The starting design is a 64-residue, three-helix minibinder modelled against a LysM peptidoglycan-binding domain-containing protein from a Clostridiales bacterium.

Target sequence: MLEKRSAKFHRVEKGQTLADIAAYYSTSVYLLVKENGLKCPIFVGQVLIVPKERGNLYVVKEGDTKTLLCGSAERYEKLNGKSFYIGMRVLLQ

Starting binder sequence: SRLTFLDALMILGNRAEKALQDALEFPPGMSPEEKQRAAEEWVEENGPEIIERILEADAAEANQ

Modelled complex:
């Protein structure tokens, strides 16, 4: 892909959520929260560190497991945290 | 099985985050650092209730 969204920082714009920003940069909401120490909703003008971990975003389907998607639960959880539900968007690397 | 703030963001995505953002108001002229501190205090006190309301509303819709 010739166009890269390679910025190290992202300034929050009106109407943006962490899910929107994670999708734009091909990263997970978990990593955004963790890398920025977020404990509350983001707000307009806030500057976020964009995680360097990038990859394919995938929507969990019935029958999937952490191990099937990422090779191990440990690898999945490093990228996405412990939550695992059908319909979640998760980062594969 | 209660959802944490992060779990709600991962599962409910935009709806949970938008609801919390909409409920959170800042006085004019706050610096980014002041907003961060105020938001953290506010979420600690109010966030779980708002998330629970979203989950209750979703459950009610799904059952009807």
């Amino acid at each position: 892909m010739l166009e890269k969204r390679s910025a190290k920082f992202h300034r929050v714009e009106k109407g943006q959520t962490l899910a929107d920003i994670a999708a734009y940069y091909s990263t997970s909401v978990y990593l955004l929260v963790k890398e920025n120490g977020l404990k509350c909703p983001i707000f307009v003008g806030q500057v976020l560190i964009v995680p360097k971990e990038r990859g394919n975003l995938y929507v969990v389907k019935e029958g999937d497991t952490k191990t099937l998607l990422c090779g191990s639960a440990e690898r999945y959880e490093k990228l996405n945290g412990k939550s695992f539900y059908i319909g979640m968007r998760v980062l594969l690397q | 099985s209660r959802l944490t703030f992060l779990d709600a963001l991962m599962i409910l995505g935009n709806r949970a985050e938008k609801a919390l953002q909409d409920a959170l108001e800042f006085p004019p002229g706050m610096s980014p650092e002041e907003k961060q501190r105020a938001a953290e205090e506010w979420v600690e006190e109010n966030g779980p209730e708002i998330i629970e309301r979203i989950l209750e509303a979703d459950a009610a819709e799904a059952n009807q």

On the binder's first helix, Phe5 lies against the target's Lys39–Pro41 loop, while Leu6, Leu9 and Met10 cover target Val29, Tyr30 and Val33. On the second, Asn14, Glu17 and Gln21 hydrogen-bond around target Gln16–Asp20. The third runs past target Lys39–Phe43. All structures and binding effects here are computed, not measured.

Each design is built on the best so far, called the baseline. Swapped residues belong to the binder, and the residues they touch belong to the target.

## Design 1

The swaps are glutamate 17 to aspartate and glutamine 21 to histidine. Glu17 rests against Thr17 and Leu18 and hydrogen-bonds to the Leu18 backbone; Gln21 bonds to the backbone of Gln16 and Ile42. In short, binding is likely worse. No reliable placement emerges, perhaps because neither replacement reproduces the reach needed for those bonds.

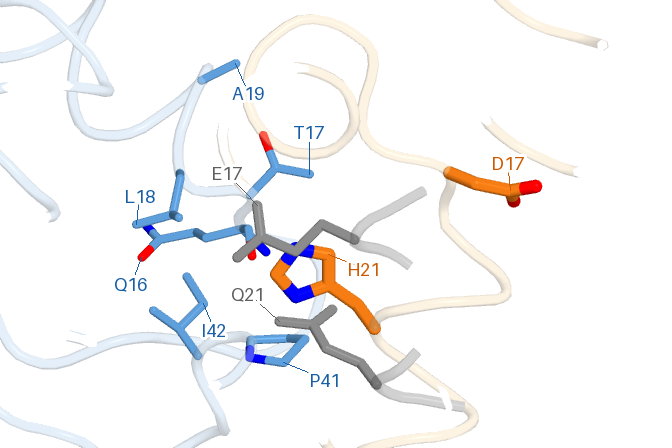
Glutamate 17 to aspartate and glutamine 21 to histidine near target Gln16, Leu18 and Ile42, with old side chains gray, new ones orange and target residues blue. Dashes in these pictures mark polar contacts in a single prediction; the text goes by what most predictions agree on, which may be fewer bonds.

## Design 2

Lysine 18 to glycine accompanies glutamine 21 to phenylalanine. Lys18 grazes Gly15 and Thr17, and Gln21 makes its backbone bonds. On this prediction, binding would be weaker, and the pose is uncertain. Phenylalanine lacks a polar group, and glycine may loosen the helix.

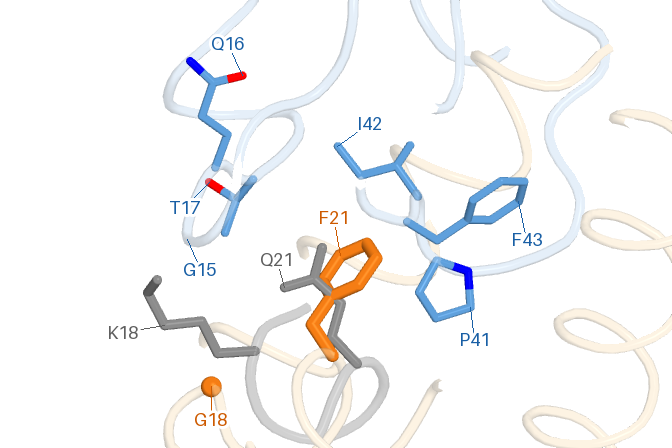
Lysine 18 to glycine and glutamine 21 to phenylalanine, overlaid on the baseline pose near target Gly15, Gln16 and Ile42.

## Design 3

This design combines methionine 10 to tyrosine, glutamate 17 to glutamine and glutamate 40 to aspartate. Met10 contacts Val29, Tyr30 and Met88, Glu17 holds Leu18, and Glu40 meets Lys39 and Cys40. The computed binding call is a loss, without a dependable pose. A rigid ring may fit poorly at position 10, though any of the swaps could be responsible.

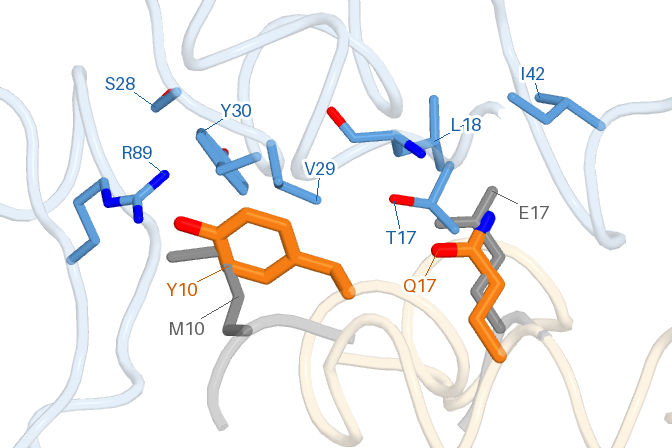
Methionine 10 to tyrosine and glutamate 17 to glutamine, overlaid on the baseline pose near target Leu18, Val29 and Tyr30.

## Design 4

Leucine 20 to arginine is paired with lysine 35 to tyrosine. Leu20 sits against Pro41, and Lys35 against Phe43. As far as predicted binding goes, the pair is detrimental. The binder finds no settled position; a charge beside the nonpolar proline is one possible cause.

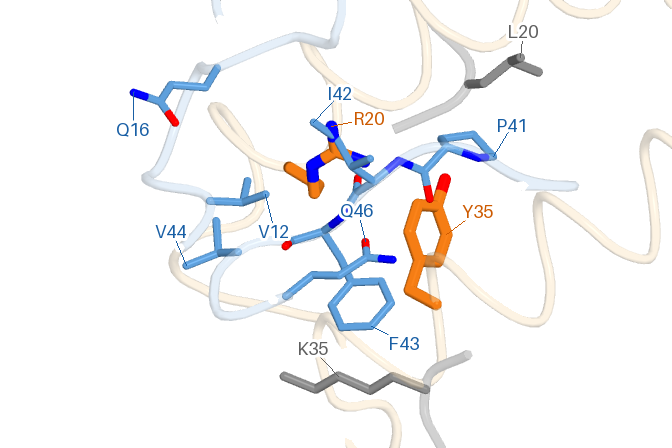
Leucine 20 to arginine and lysine 35 to tyrosine, overlaid on the baseline pose near target Pro41 and Phe43.

## Design 5

The only swap is glutamine 21 to methionine, at the residue bridging the Gln16 and Ile42 backbones. Taken alone, this variant is expected to bind less tightly than the baseline, and its placement is unreliable. Methionine is similar in length but has no amide, suggesting that hydrogen bonding matters here.

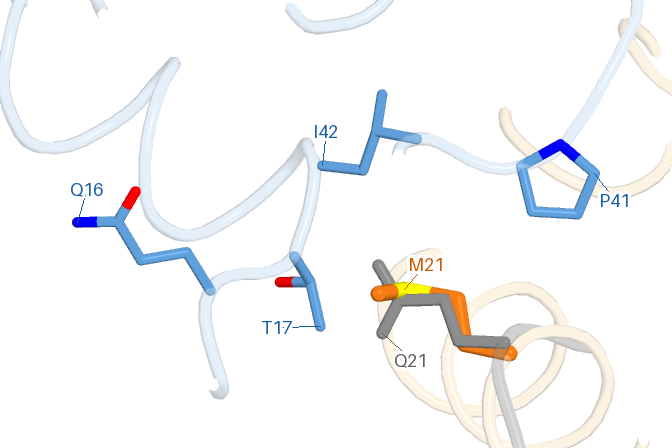
Glutamine 21 to methionine near target Gln16 and Ile42.

## Design 6

The swaps are asparagine 14 to alanine, lysine 18 to alanine and phenylalanine 26 to arginine. Asn14 hydrogen-bonds to Thr17 and Asp20, Lys18 brushes Gly15 and Thr17, and Phe26, in a loop, skims Phe43. The modelled effect is unfavorable for binding. No clear pose remains, possibly because the alanines strip polar groups from the second helix.

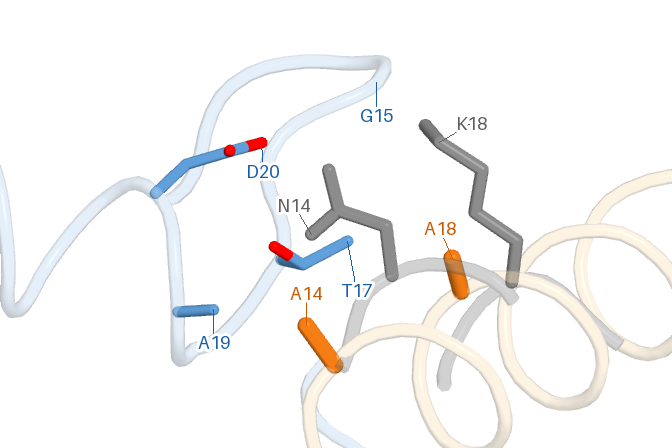
Asparagine 14 to alanine and lysine 18 to alanine near target Gly15, Thr17 and Asp20.

## Design 7

Arginine 2 to lysine alters a loop residue with no lasting target contact. In short, binding is likely better, and this becomes the baseline. Lys2 also stays clear of the target. Elsewhere, Met10 gains packing with Ser83 and a backbone hydrogen bond to Tyr85, while Asn14 loses its bond to Asp20. The contacts do not explain how this conservative swap helps.

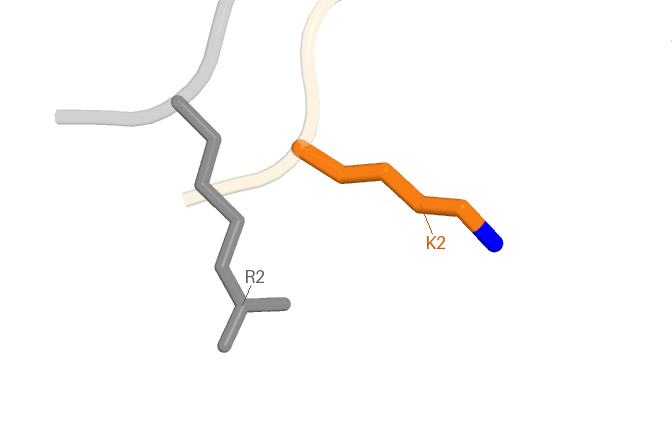
Arginine 2 to lysine, with the old binder overlaid on the new pose and no target residue nearby.

## Design 8

Isoleucine 11 to leucine joins proline 32 to lysine and glutamine 36 to serine. The Ile11 backbone bonds to Tyr85, Pro32 grazes Phe43, and Gln36 lightly touches Cys40, Phe43 and Gln46. On this prediction, binding would be much weaker, with no trustworthy pose. Leucine retains the backbone and the other contacts are light, so the cause is unclear.

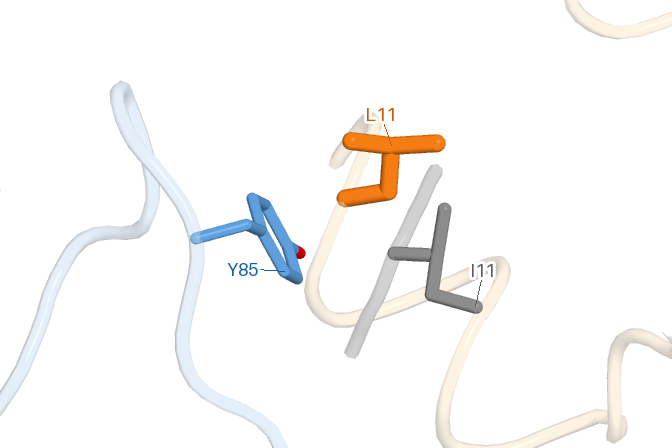
Isoleucine 11 to leucine beside target Tyr85.

## Design 9

The swaps are phenylalanine 5 to tyrosine, leucine 6 to isoleucine and leucine 20 to valine. Phe5 lies along Lys39–Pro41, Leu6 against Val33 and Leu20 against Pro41. The computed binding call is a large loss, and the docking is uncertain. An added hydroxyl or branching near the backbone may disturb closely fitted nonpolar surfaces.

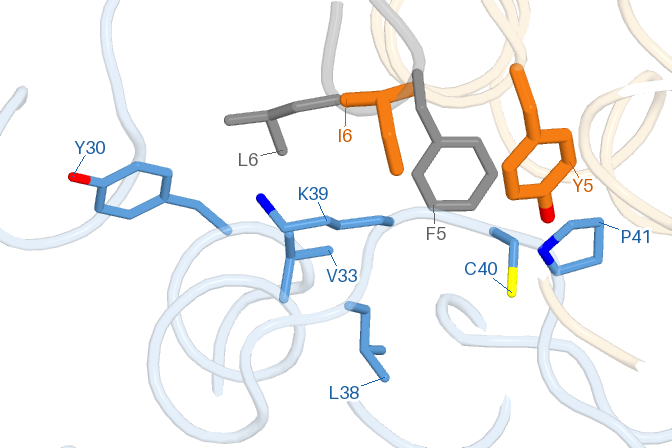
Phenylalanine 5 to tyrosine and leucine 6 to isoleucine near target Val33 and Lys39–Pro41.

## Design 10

Asparagine 14 to glutamine comes with glutamine 21 to glutamate. In this baseline, Asn14 bonds to Thr17 and Gln21 to the Ile42 backbone. For predicted binding, the pair is strongly detrimental, leaving no convincing pose. Glutamate cannot donate a hydrogen bond as glutamine can, and the longer residue at 14 may overshoot.

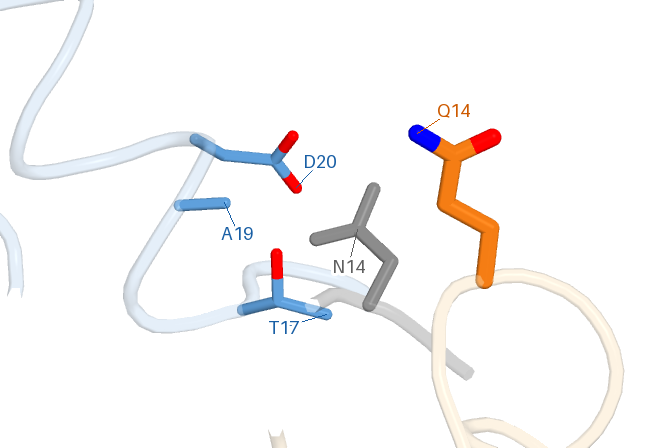
Asparagine 14 to glutamine, overlaid on the baseline pose near target Thr17 and Asp20.

## Design 11

This design carries leucine 6 to isoleucine, leucine 9 to tyrosine and leucine 20 to glutamine. Leu6 meets Val33, Leu9 brushes Leu18, Val29 and Val33, and Leu20 meets Pro41. The variant is expected to bind far less tightly than the baseline. Its placement is unresolved, perhaps because polar groups now face greasy surfaces.

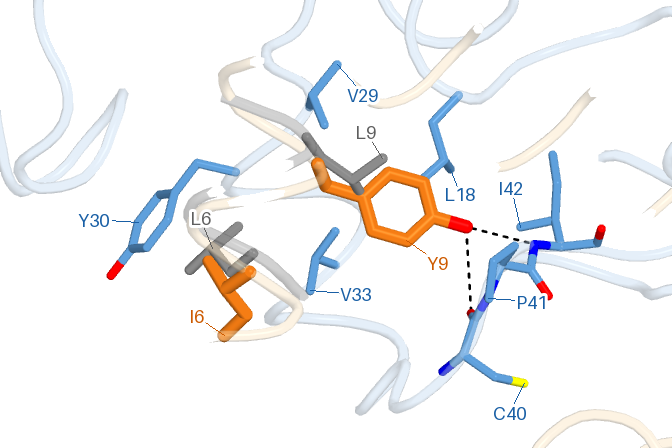
Leucine 6 to isoleucine and leucine 9 to tyrosine near target Leu18, Val29 and Val33.

## Design 12

Leucine 9 to tryptophan is combined with glutamine 21 to glutamate. Leu9 lightly touches Leu18, Val29 and Val33, and Gln21 bonds to the Ile42 backbone. The modelled effect is highly unfavorable for binding, with no reliable pose. Position 9 may lack room for a ring, but Glu21, shared with design 10, could suffice.

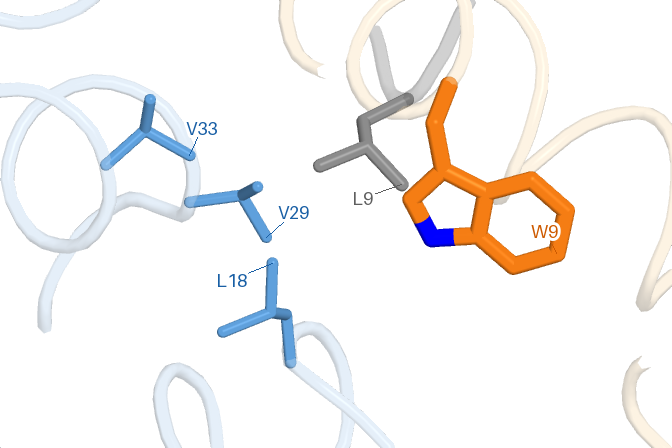
Leucine 9 to tryptophan near target Leu18, Val29 and Val33.

## Design 13

Lysine 18 to arginine changes a second-helix residue that now has no steady partner on the target. In short, binding is likely worse, and the pose becomes doubtful. The charge is preserved, and the contacts offer no explanation.

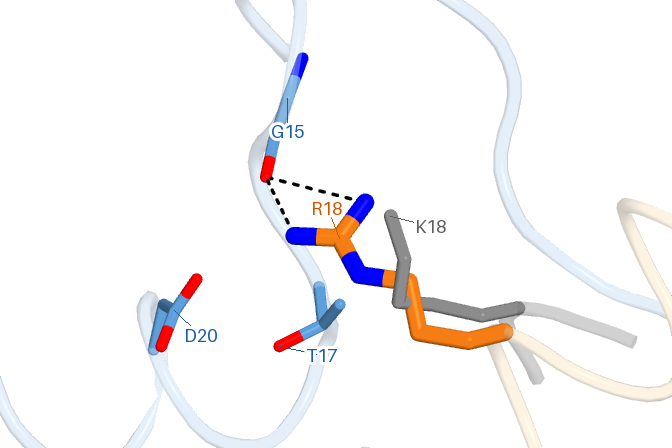
Lysine 18 to arginine near target Gly15, Thr17 and Asp20.

## Design 14

The swaps are glutamate 17 to methionine and lysine 35 to tryptophan. Glu17 contacts Thr17, Leu18 and Pro41 and bonds to the Leu18 backbone; Lys35 lies on Phe43. On this prediction, binding would be much weaker. No firm placement results, plausibly because methionine cannot replace the carboxylate's hydrogen bond, though tryptophan may contribute.

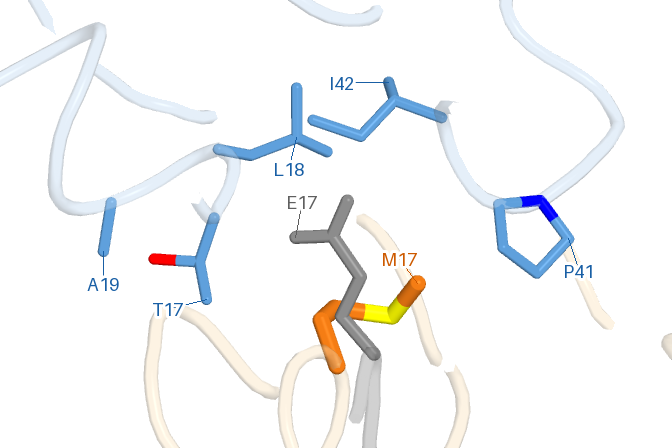
Glutamate 17 to methionine near target Thr17, Leu18 and Pro41.

## Design 15

Methionine 10 to alanine accompanies glutamate 17 to methionine. Met10 nestles against Tyr30, Ser83 and Met88, and Glu17 bonds to the Leu18 backbone. The computed binding call is a large loss, without a credible pose. The pair probably removes a nonpolar anchor and a polar one together.

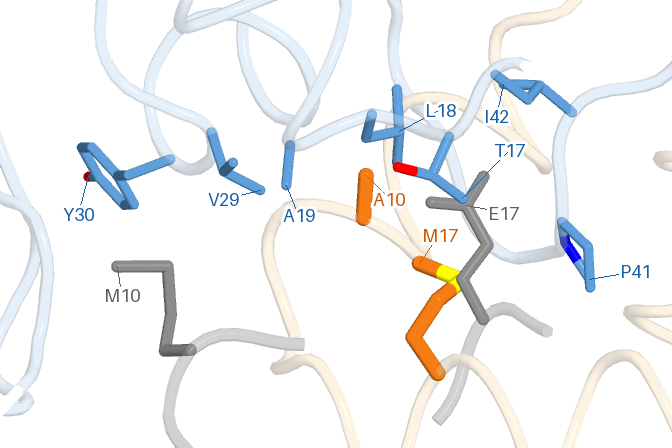
Methionine 10 to alanine and glutamate 17 to methionine, overlaid on the baseline pose near target Leu18, Val29 and Tyr30.

## Design 16

Asparagine 14 to aspartate is paired with alanine 39 to glycine. Asn14 bonds to Thr17, and Ala39 rests on Cys40. As far as predicted binding goes, the pair is beneficial, and both swaps join the baseline. Asp14 only grazes Ala19 and Gly39 only grazes Cys40; binder Pro32 gains contact with Phe43, while binder Val43 leaves Pro41. Target Ala19 lies near a helix start, where a negative charge is often favorable, but neither swap is tested alone.

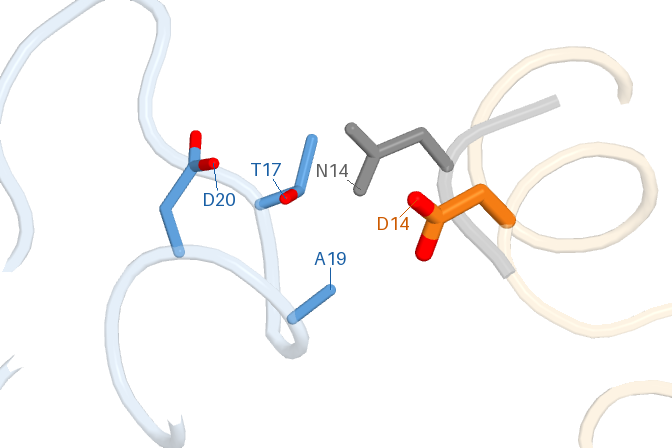
Asparagine 14 to aspartate near target Thr17, Ala19 and Asp20.

## Design 17

Glutamate 33 to glutamine and glutamate 56 to aspartate alter third-helix residues with no lasting target contact. This variant is expected to bind about as tightly as the baseline, which is kept. The new residues also stay off the target, consistent with the lack of effect.

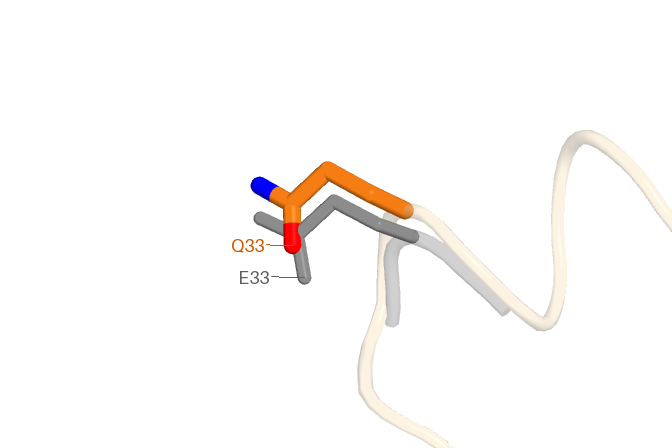
Glutamate 33 to glutamine, with no target residue nearby.

## Design 18

The swaps are leucine 12 to glycine, glutamate 41 to alanine and alanine 57 to glutamate. Leu12 skims Tyr85, and the other two, on the third helix, make no steady contact. The modelled effect is highly favorable for binding, and all three are carried forward.

None of the new residues holds the target. Asp14 now packs against Ala19, Glu17 adds a bond to the Ala19 backbone, and Gln21 trades the Ile42 backbone for that of Gln16. Leu20 releases Pro41, and Pro32 releases Phe43. The binder may be reseating its second helix, although no single swap can be credited.

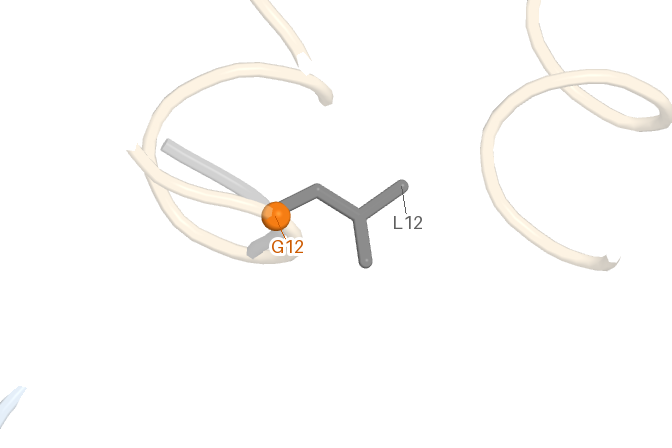
Leucine 12 to glycine, with no target residue nearby.

## Design 19

Aspartate 14 to tyrosine comes with lysine 35 to tryptophan. Asp14 sits against Ala19, and Lys35 against Phe43. In short, binding is likely much worse. Tyr14 covers Thr17 and Ala19, while Trp35 meets Cys40 and Phe43 and bonds to the Pro41 backbone. The added contacts do not explain the drop; lost charges or strain from bulky rings might.

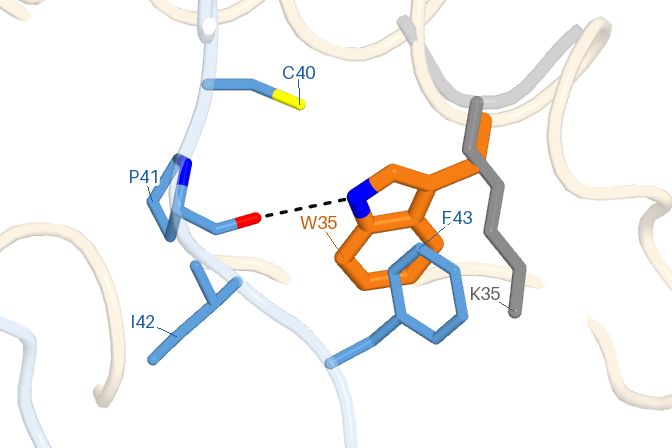
Lysine 35 to tryptophan near target Cys40, Pro41 and Phe43.

## Overall result

Design 18 is the best, with a confidently modelled interface and much better predicted binding than the start. It carries Lys2, Gly12, Asp14, Gly39, Ala41 and Glu57.

Final binder sequence: SKLTFLDALMIGGDRAEKALQDALEFPPGMSPEEKQRAGEAWVEENGPEIIERILEEDAAEANQ

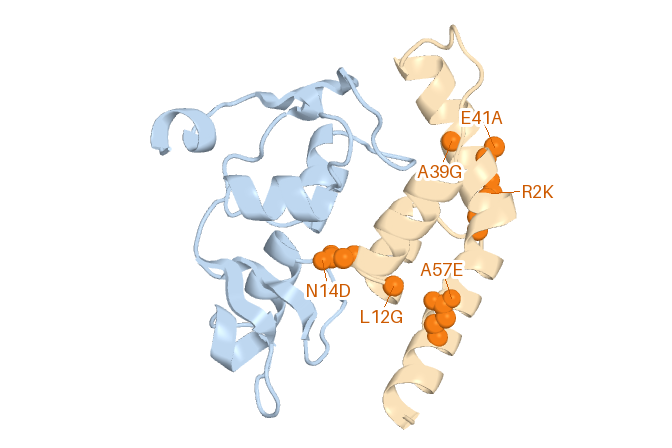
The final complex, with the target pale blue, the binder pale orange and changed side chains as orange spheres.

The predictions favor nonpolar anchors on the binder's first helix: Phe5 against target Leu18 and Leu38–Pro41, Leu6 against Tyr30 and Val33, and Met10 against Tyr30 and Ser83. On the second helix, they favor a short acidic Asp14 beside target Ala19, Glu17 bonding to the Leu18 and Ala19 backbone, and the Gln21 amide bonding to the Gln16 backbone. Binder Leu24, Lys35, Gln36, Glu40 and Val43 complete the interface along target Lys39–Phe43.

The predictions disfavor replacing binder Gln21 or Glu17, swapping Lys18 for arginine, and placing aromatic rings at binder positions 9, 10, 14 or 35. Only methionine at 21 and arginine at 18 are isolated losses; the other warnings rest on combined swaps. The predicted gains come with changes at the margins of the interface or away from it, which leave Phe5, Leu6, Met10, Glu17 and Gln21 in place.